# Editing a minibinder against a Pseudomonadota zinc-binding protein

The target is a zinc-binding protein from Pseudomonadota: MLRVSHPERPLVYACSGCSNAAQITNYLAVKLDRMGLAEMACVTGIAAGISHVLRIARSGRPIMVLDGCHLACARQCLENQGITPDRHMVMTRLSTQMRYHKDYDPLEAERLAEQVVFAITEMRSETAGQHA

The starting binder: GPLTPPEKLARRFQKAAAVLDGEERRNVRDFFLSRQELLLKRGEITREDLETLREMVRDYLKAMGQ

Predicted complex (target, then binder):
């Protein structure tokens, strides 16, 4: 399997929880990756302590973490490995209500996508301007 | 002077696009315009707002050689 790395892009980790809000985080991370704005990385590899996954997370690239709710499980996975994300966004804090056993609203997901797209470009701008 | 809503969004797009390559810029353009078209259908913005945004985004990308 050919490994593809985009070292100029931020890494994004999404919550893998069961709520509608958590599922939105996965959708958003995939969207950022498909748009070329970030590289989606493996939160389960962080939690499992997989050495290759940790090496990427520790490479100095900016890190965005998307969590569904205040429990912040994805952020906690990184912090358990000694990794502090540069940006943390929580879907229920932004606008959506957490629900179990229900699908997320696509319109709400798109509203959240706009906020996340602006946030990731701000991160890229901050990196680009460090030596200006 | 205060910017209108489409001018504010156009300025946010331009700021974001400054750090993106051409394909990334087009992806972000398509995302924002598609979302604005949905808002128009729902009556949350006017057709004039959408056309202003389209023109400003198109003009910006043309200036960037795209």
């Amino acid at each position: 399997m050919l490994r593809v790395s985009h070292p100029e892009r931020p890494l994004v980790y999404a919550c893998s929880g069961c709520s509608n809000a958590a599922q939105i985080t996965n959708y958003l991370a995939v969207k950022l990756d498909r748009m070329g704005l970030a590289e989606m990385a493996c939160v389960t590899g962080i939690a499992a302590g997989i050495s290759h996954v940790l090496r990427i997370a520790r490479s100095g690239r900016p890190i965005m973490v998307l969590d569904g709710c205040h429990l912040a499980c994805a952020r906690q996975c990184l912090e358990n490995q000694g990794i502090t994300p540069d940006r943390h966004m929580v879907m229920t804090r932004l606008s959506t209500q957490m629900r179990y056993h229900k699908d997320y609203d696509p319109l709400e997901a798109e509203r959240l996508a706009e906020q996340v797209v602006f946030a990731i470009t701000e991160m890229r701008s901050e990196t680009a301007g460090q030596h200006a | 002077g205060p910017l209108t809503p489409p001018e504010k969004l156009a300025r946010r797009f331009q700021k974001a696009a400054a750090v993106l390559d051409g394909e990334e810029r087009r992806n972000v353009r398509d995302f924002f315009l598609s979302r604005q078209e949905l808002l128009l259908k729902r009556g949350e913005i006017t057709r004039e707002d959408l056309e202003t945004l389209r023109e400003m985004v198109r003009d910006y990308l043309k200036a960037m050689g795209q």

No experiment stands behind these structures or binding outcomes; all are computed predictions.

## Step 1: p.Arg35Tyr

Does the binder with p.Arg35Tyr retain, exceed or fall short of the binding of the template, the best design so far?

It is predicted to exceed it, and replaces the starting binder as the template. Arg35, in the binder's second helix, forms a salt bridge with target Glu114 but lies beside the positive target Arg111. Tyr35 rests against both and against target Glu110, while binder Glu44 gains a salt bridge to Arg111. Removing the repulsion while keeping a large side chain probably helps.

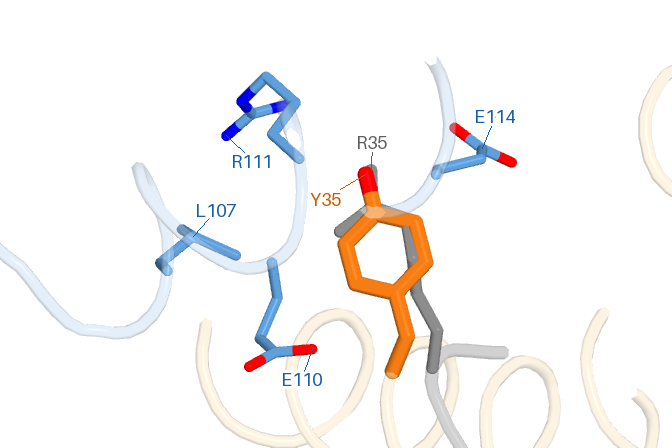
The p.Arg35Tyr edit, with the old side chain gray, the new one orange, and target Leu107, Glu110, Arg111 and Glu114 blue. Each close-up shows one of several predicted models, with close polar atoms joined by dashes; the discussion ignores those that don't recur across predictions.

## Step 2: p.Asn27Phe

Say we engineer p.Asn27Phe into the binder. Gain, loss or no real change?

A large predicted loss, so the template stays. Binder Asn27 lies against target Met35 and hydrogen-bonds to its backbone. A phenylalanine side chain cannot make that bond, which may matter, though the variant cannot be reliably placed on the target.

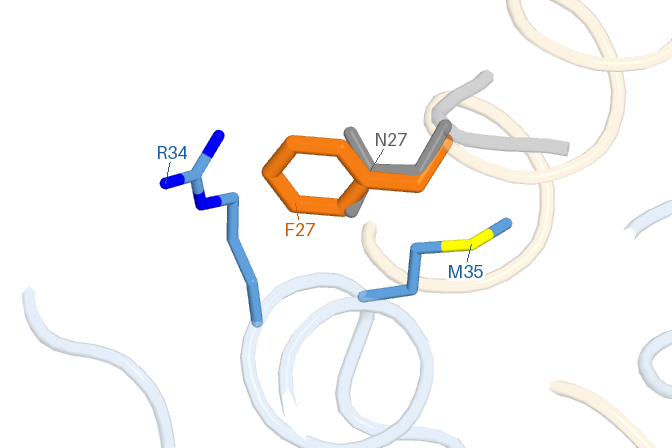
The p.Asn27Phe edit beside target Arg34 and Met35.

## Step 3: p.Phe31Tyr

If we introduce p.Phe31Tyr, should the binder improve?

No, expect a steep decline; the edit is dropped. Binder Phe31 sits among target Lys31, Met35, Ala113, Glu114 and Val117. Tyrosine hydrogen-bonds to target Glu110 but loses the packing with Glu114 and Val117. The hydroxyl seems to shift the ring from a snug seat, and new contacts from the binder's N-terminal region to Glu114 do not compensate.

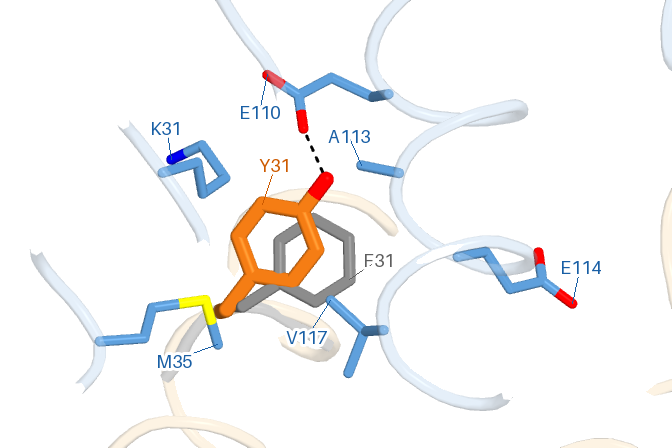
The p.Phe31Tyr edit among target Lys31, Met35, Glu110, Ala113, Glu114 and Val117.

## Step 4: p.Val19Gln, p.Phe31Tyr, p.Glu44Asp

Does this variant retain, exceed or fall short of the template's binding?

It is predicted to fall far short and is set aside. In the template, Val19 touches target Ser125 and Glu44 pairs with target Arg111. The new contacts are uncertain, but p.Phe31Tyr, already damaging alone, could account for the result.

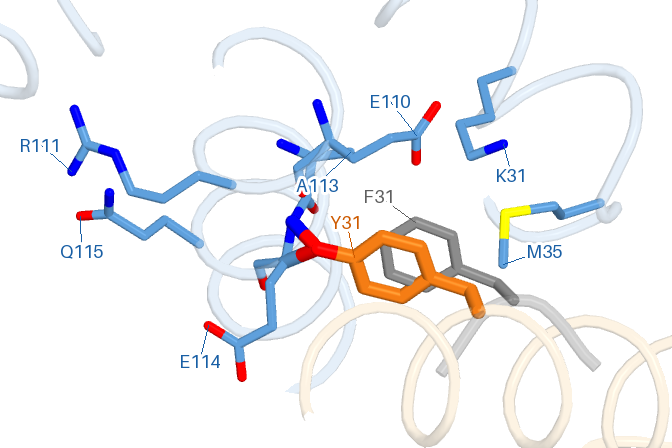
The p.Phe31Tyr edit near target Lys31, Met35, Glu110 and Glu114.

## Step 5: p.Val28Leu, p.Phe31Leu, p.Phe32Asn

Say we make these edits in the second helix. Gain, loss or no real change?

A heavy loss is predicted, and none is kept. Binder Val28, Phe31 and Phe32 form a nonpolar face over target Met35, Leu37, Val117 and Phe118. Losing both rings plausibly breaks up that face, but no dependable complex emerges and no edit can be blamed alone.

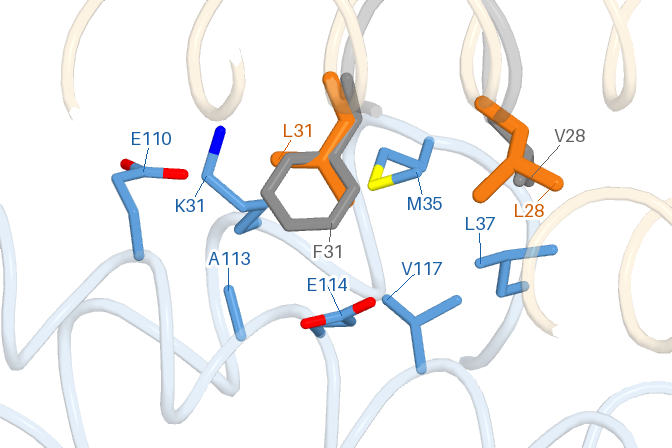
The p.Phe31Leu and p.Val28Leu edits near target Met35, Leu37, Ala113 and Val117.

## Step 6: p.Leu20Lys, p.Val28Leu, p.Glu44Arg

Should we expect improvement from these edits together?

No, expect much weaker binding, with no clear docking position; the template stands. Binder Leu20 contacts target Leu37 and Thr121, where lysine would bring charge onto a largely nonpolar patch. Binder Arg44 would turn the salt bridge with target Arg111 into repulsion, and the bulkier Leu28 may also contribute.

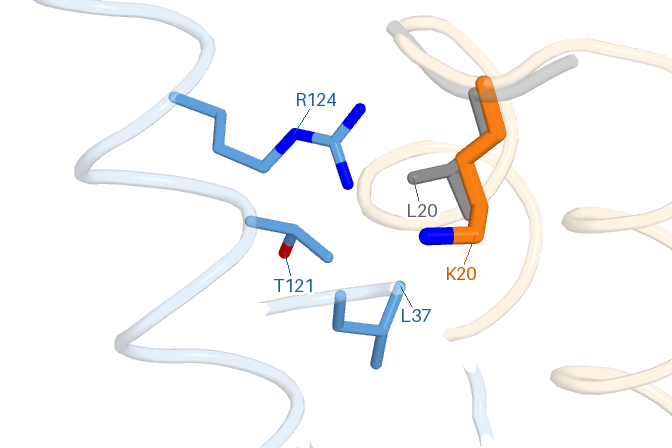
The p.Leu20Lys edit, overlaid on the template's pose, with target Leu37, Thr121 and Arg124.

## Step 7: p.Leu39Asp

Does the p.Leu39Asp variant retain, exceed or fall short of the template's binding?

It is predicted to roughly retain it, so the template is unchanged. Binder Leu39 only grazes target Leu107 and Arg111, and aspartate makes no lasting contact. Binder Arg12 gains a salt bridge to target Glu114, while binder Leu9 and Val28 lose some packing. This edge position appears to contribute little.

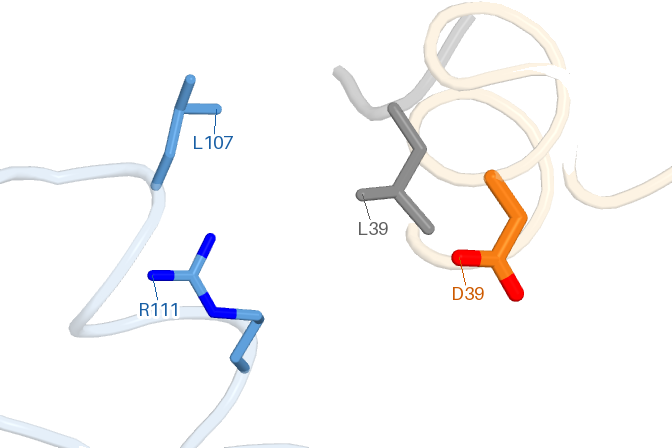
The p.Leu39Asp edit beside target Leu107 and Arg111.

## Step 8: p.Arg12Pro, p.Glu24His, p.Glu44Ser

Say we build these edits into the binder. Gain, loss or no real change?

A large computed loss, and the edits are discarded. The variant's placement is unresolved, but it gives up binder Arg12, which lies against target Phe118, and the glutamates that pair with target Arg124 and Arg111. Proline may also distort the first helix.

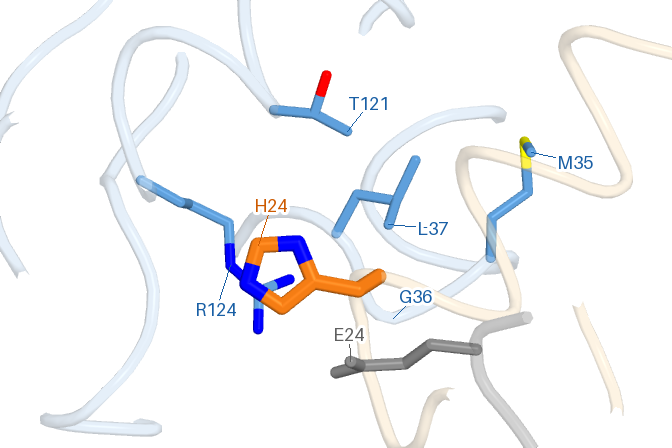
The p.Glu24His edit, superposed on the template's pose, near target Gly36, Leu37 and Arg124.

## Step 9: p.Leu20Phe, p.Arg47Glu

If we introduce this pair, should the binder improve?

Yes, improvement is expected, and both edits enter the template. In the loop between the binder's first two helices, Phe20 keeps leucine's contacts with target Leu37 and Thr121 and adds Arg124. The binder's N-terminus gains contacts with target Ser95 and Arg111, while binder Glu24 loses its bridge to Arg124. Position 47 stays off the interface, so the ring is the likelier cause, though this step does not isolate it.

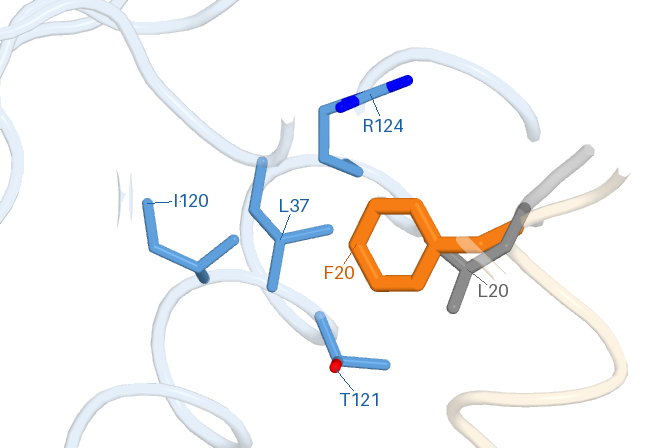
The p.Leu20Phe edit with target Leu37, Ile120, Thr121 and Arg124.

## Step 10: p.Phe20Ile, p.Leu39Asp, p.Arg42Val

Does this combination retain, exceed or fall short of the template's binding?

It falls far short in the prediction and is dropped, with no trustworthy model of its contacts. Isoleucine removes the loop's ring, and valine cannot replace binder Arg42's salt bridge to target Asp105. Since p.Leu39Asp is about neutral in step 7, suspicion falls on the other two.

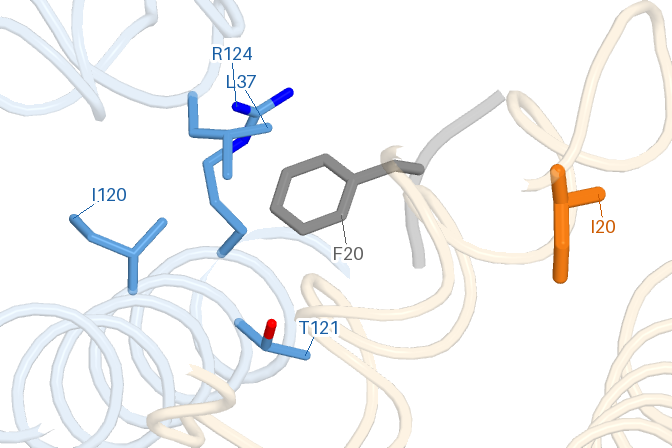
The p.Phe20Ile edit, overlaid on the template's pose, near target Leu37, Thr121 and Arg124.

## Step 11: p.Glu24Arg, p.Arg42Glu

Say we engineer both charge reversals. Gain, loss or no real change?

A large predicted loss, leaving the template as it is. Binder Glu24 now pairs with target Arg9, and binder Arg42 with target Asp105. Each reversal would bring like charges together, a plausible cause, although the variant's bound arrangement is uncertain.

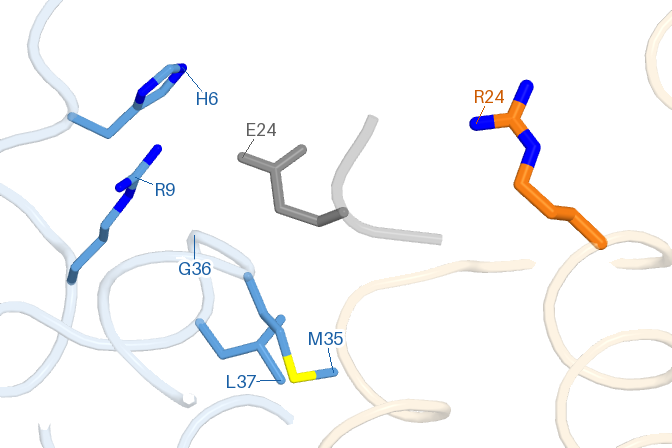
The p.Glu24Arg edit, superposed on the template's pose, near target His6, Arg9, Gly36 and Leu37.

## Step 12: p.Phe20Asn

If we introduce p.Phe20Asn, should binding improve?

No, expect a sharp decline; Phe20 stays. Binder Asn20 hydrogen-bonds to target Arg124 but no longer covers target Leu37 and Thr121, and the binder's N-terminal contacts disappear. A polar bond seems a poor substitute for nonpolar packing here.

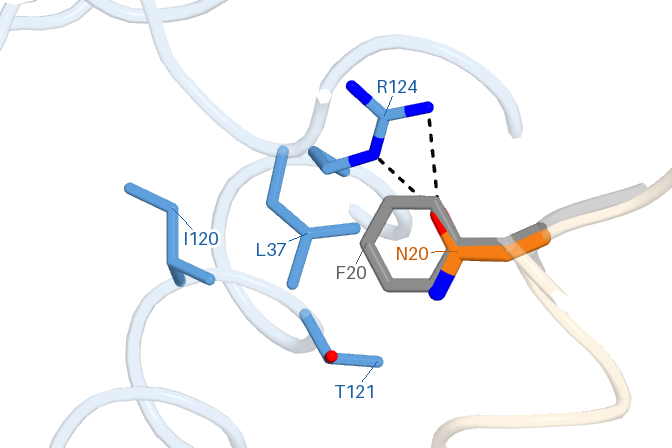
The p.Phe20Asn edit with target Leu37, Ile120, Thr121 and Arg124.

## Step 13: p.Ala18Glu, p.Glu24Ala, p.Lys41Glu

Does this variant retain, exceed or fall short of the template's binding?

It is predicted to exceed it and becomes the template. Binder Ala24 gives up the salt bridge to target Arg9 and only brushes target Met35, Gly36 and Leu37. Binder positions 18 and 41 have no persistent target contact before or after. The contacts do not explain this gain.

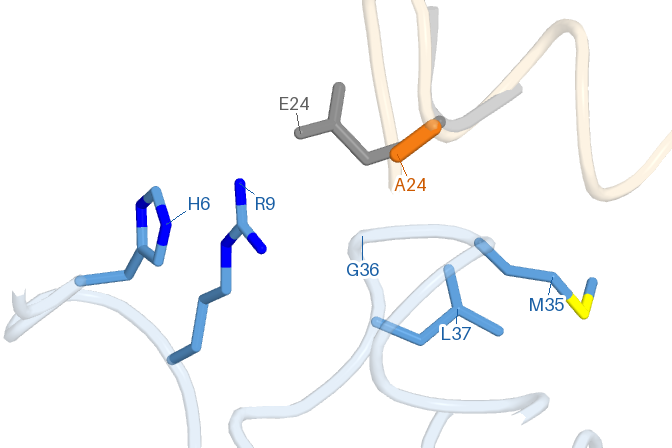
The p.Glu24Ala edit near target Arg9, Met35, Gly36 and Leu37.

## Step 14: p.Phe20Leu

Say we restore leucine with p.Phe20Leu. Gain, loss or no real change?

A large modelled loss, so the template keeps Phe20. Leucine still meets target Leu37, Thr121 and Arg124, so its partners alone do not explain the drop. In this template, the broader ring may cover them better.

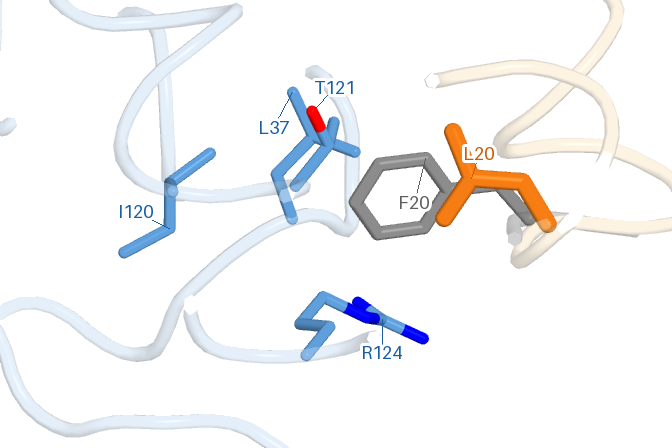
The p.Phe20Leu edit with target Leu37, Ile120, Thr121 and Arg124.

## Step 15: p.Pro5Glu, p.Val19Ile, p.Asp49Glu

Should we expect these edits to improve the binder?

No, expect a decline; none is carried forward. Binder Ile19 adds target Ser125 to valine's contacts with Thr121 and Arg124, while binder positions 5 and 49 remain off the interface. Binder Thr4 loses its hydrogen bond to target Glu114, perhaps because the neighbouring proline is gone, but the edits' effects cannot be separated.

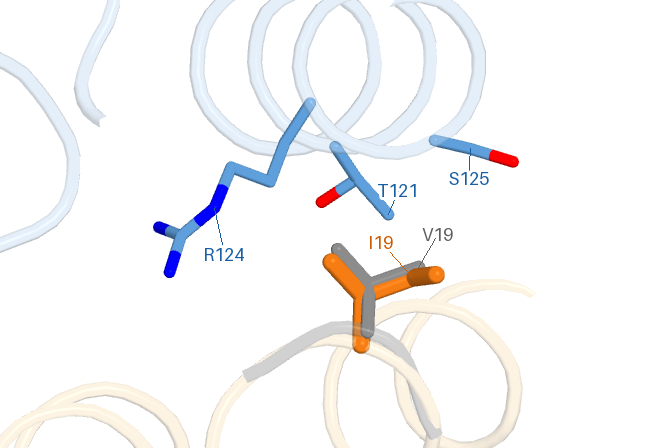
The p.Val19Ile edit beside target Thr121, Arg124 and Ser125.

## Step 16: p.Leu3Glu, p.Gln14Met, p.Phe20Leu

Does this combination retain, exceed or fall short of the template's binding?

It is predicted to fall far short, and the template holds. Binder Leu20 reaches only target Leu37, Glu3 loses a light touch on target Arg111, and position 14 stays out of contact. Binder Thr4 and Arg42 also lose their polar links to target Glu114 and Asp105. Step 14 suggests that p.Phe20Leu bears much of the cost.

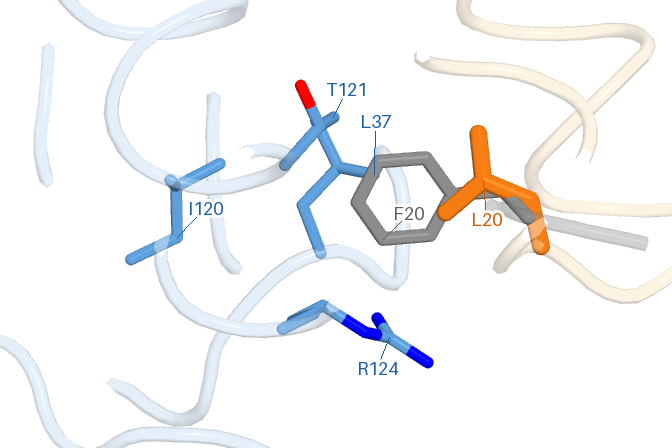
The p.Phe20Leu edit near target Leu37, Thr121 and Arg124.

## Step 17: p.Phe20Leu, p.Ala24Pro, p.Arg29Met

Say we engineer these edits together. Gain, loss or no real change?

A predicted gain, and all enter the template. Binder Leu20 contacts target Leu37 and Arg124 but not Thr121, and Pro24 settles against target Gly36, which alanine only skims. Position 29 stays off the interface. Binder Leu9 and Phe13 gain packing against target Phe118, though polar links to target Glu114 are lost. Proline near the start of the second helix may reposition the helices enough to offset losing the ring, but neither it nor Met29 is tested alone.

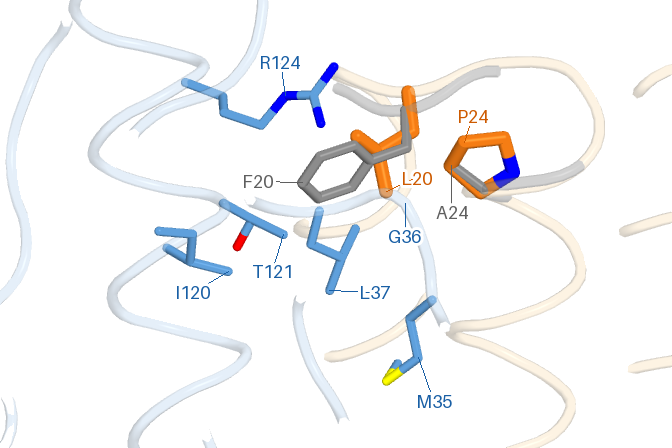
The p.Phe20Leu and p.Ala24Pro edits near target Gly36, Leu37, Thr121 and Arg124.

## What does this target want from a binder?

The best design comes from step 17 and is predicted to bind far better than the start: GPLTPPEKLARRFQKAAEVLDGEPRRNVMDFFLSYQELLLERGEITEEDLETLREMVRDYLKAMGQ

It carries p.Ala18Glu, p.Glu24Pro, p.Arg29Met, p.Arg35Tyr, p.Lys41Glu and p.Arg47Glu.

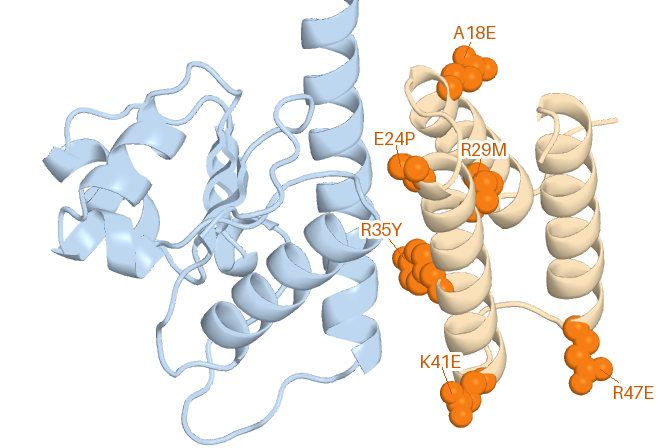
The final complex, with the target pale blue, the binder pale orange, and side chains that differ from the start as orange spheres.

The predictions favor a nonpolar binder face over target Met35, Leu37, Val117 and Phe118, built from Phe31 and Val28 together with Leu9, Phe13 and Ala16. Alongside it, they favor binder Asn27, which bonds to the target backbone, and a neutral tyrosine over arginine at position 35, beside target Arg111.

Binder position 20 does best with a hydrophobic side chain. Phenylalanine beats leucine in a direct comparison, yet leucine serves in the company of Pro24 and Met29. Position 24 needs no salt bridge. Binder Arg42 and Glu44 complement target Asp105 and Arg111 and look worth keeping, though they are only ever changed alongside other edits.

The predictions disfavor tyrosine at binder position 31, phenylalanine at 27 and asparagine at 20. Less directly, they argue against stripping the rings from positions 31 and 32, putting proline in the middle of the first helix, and setting like charges against the target's charged rim.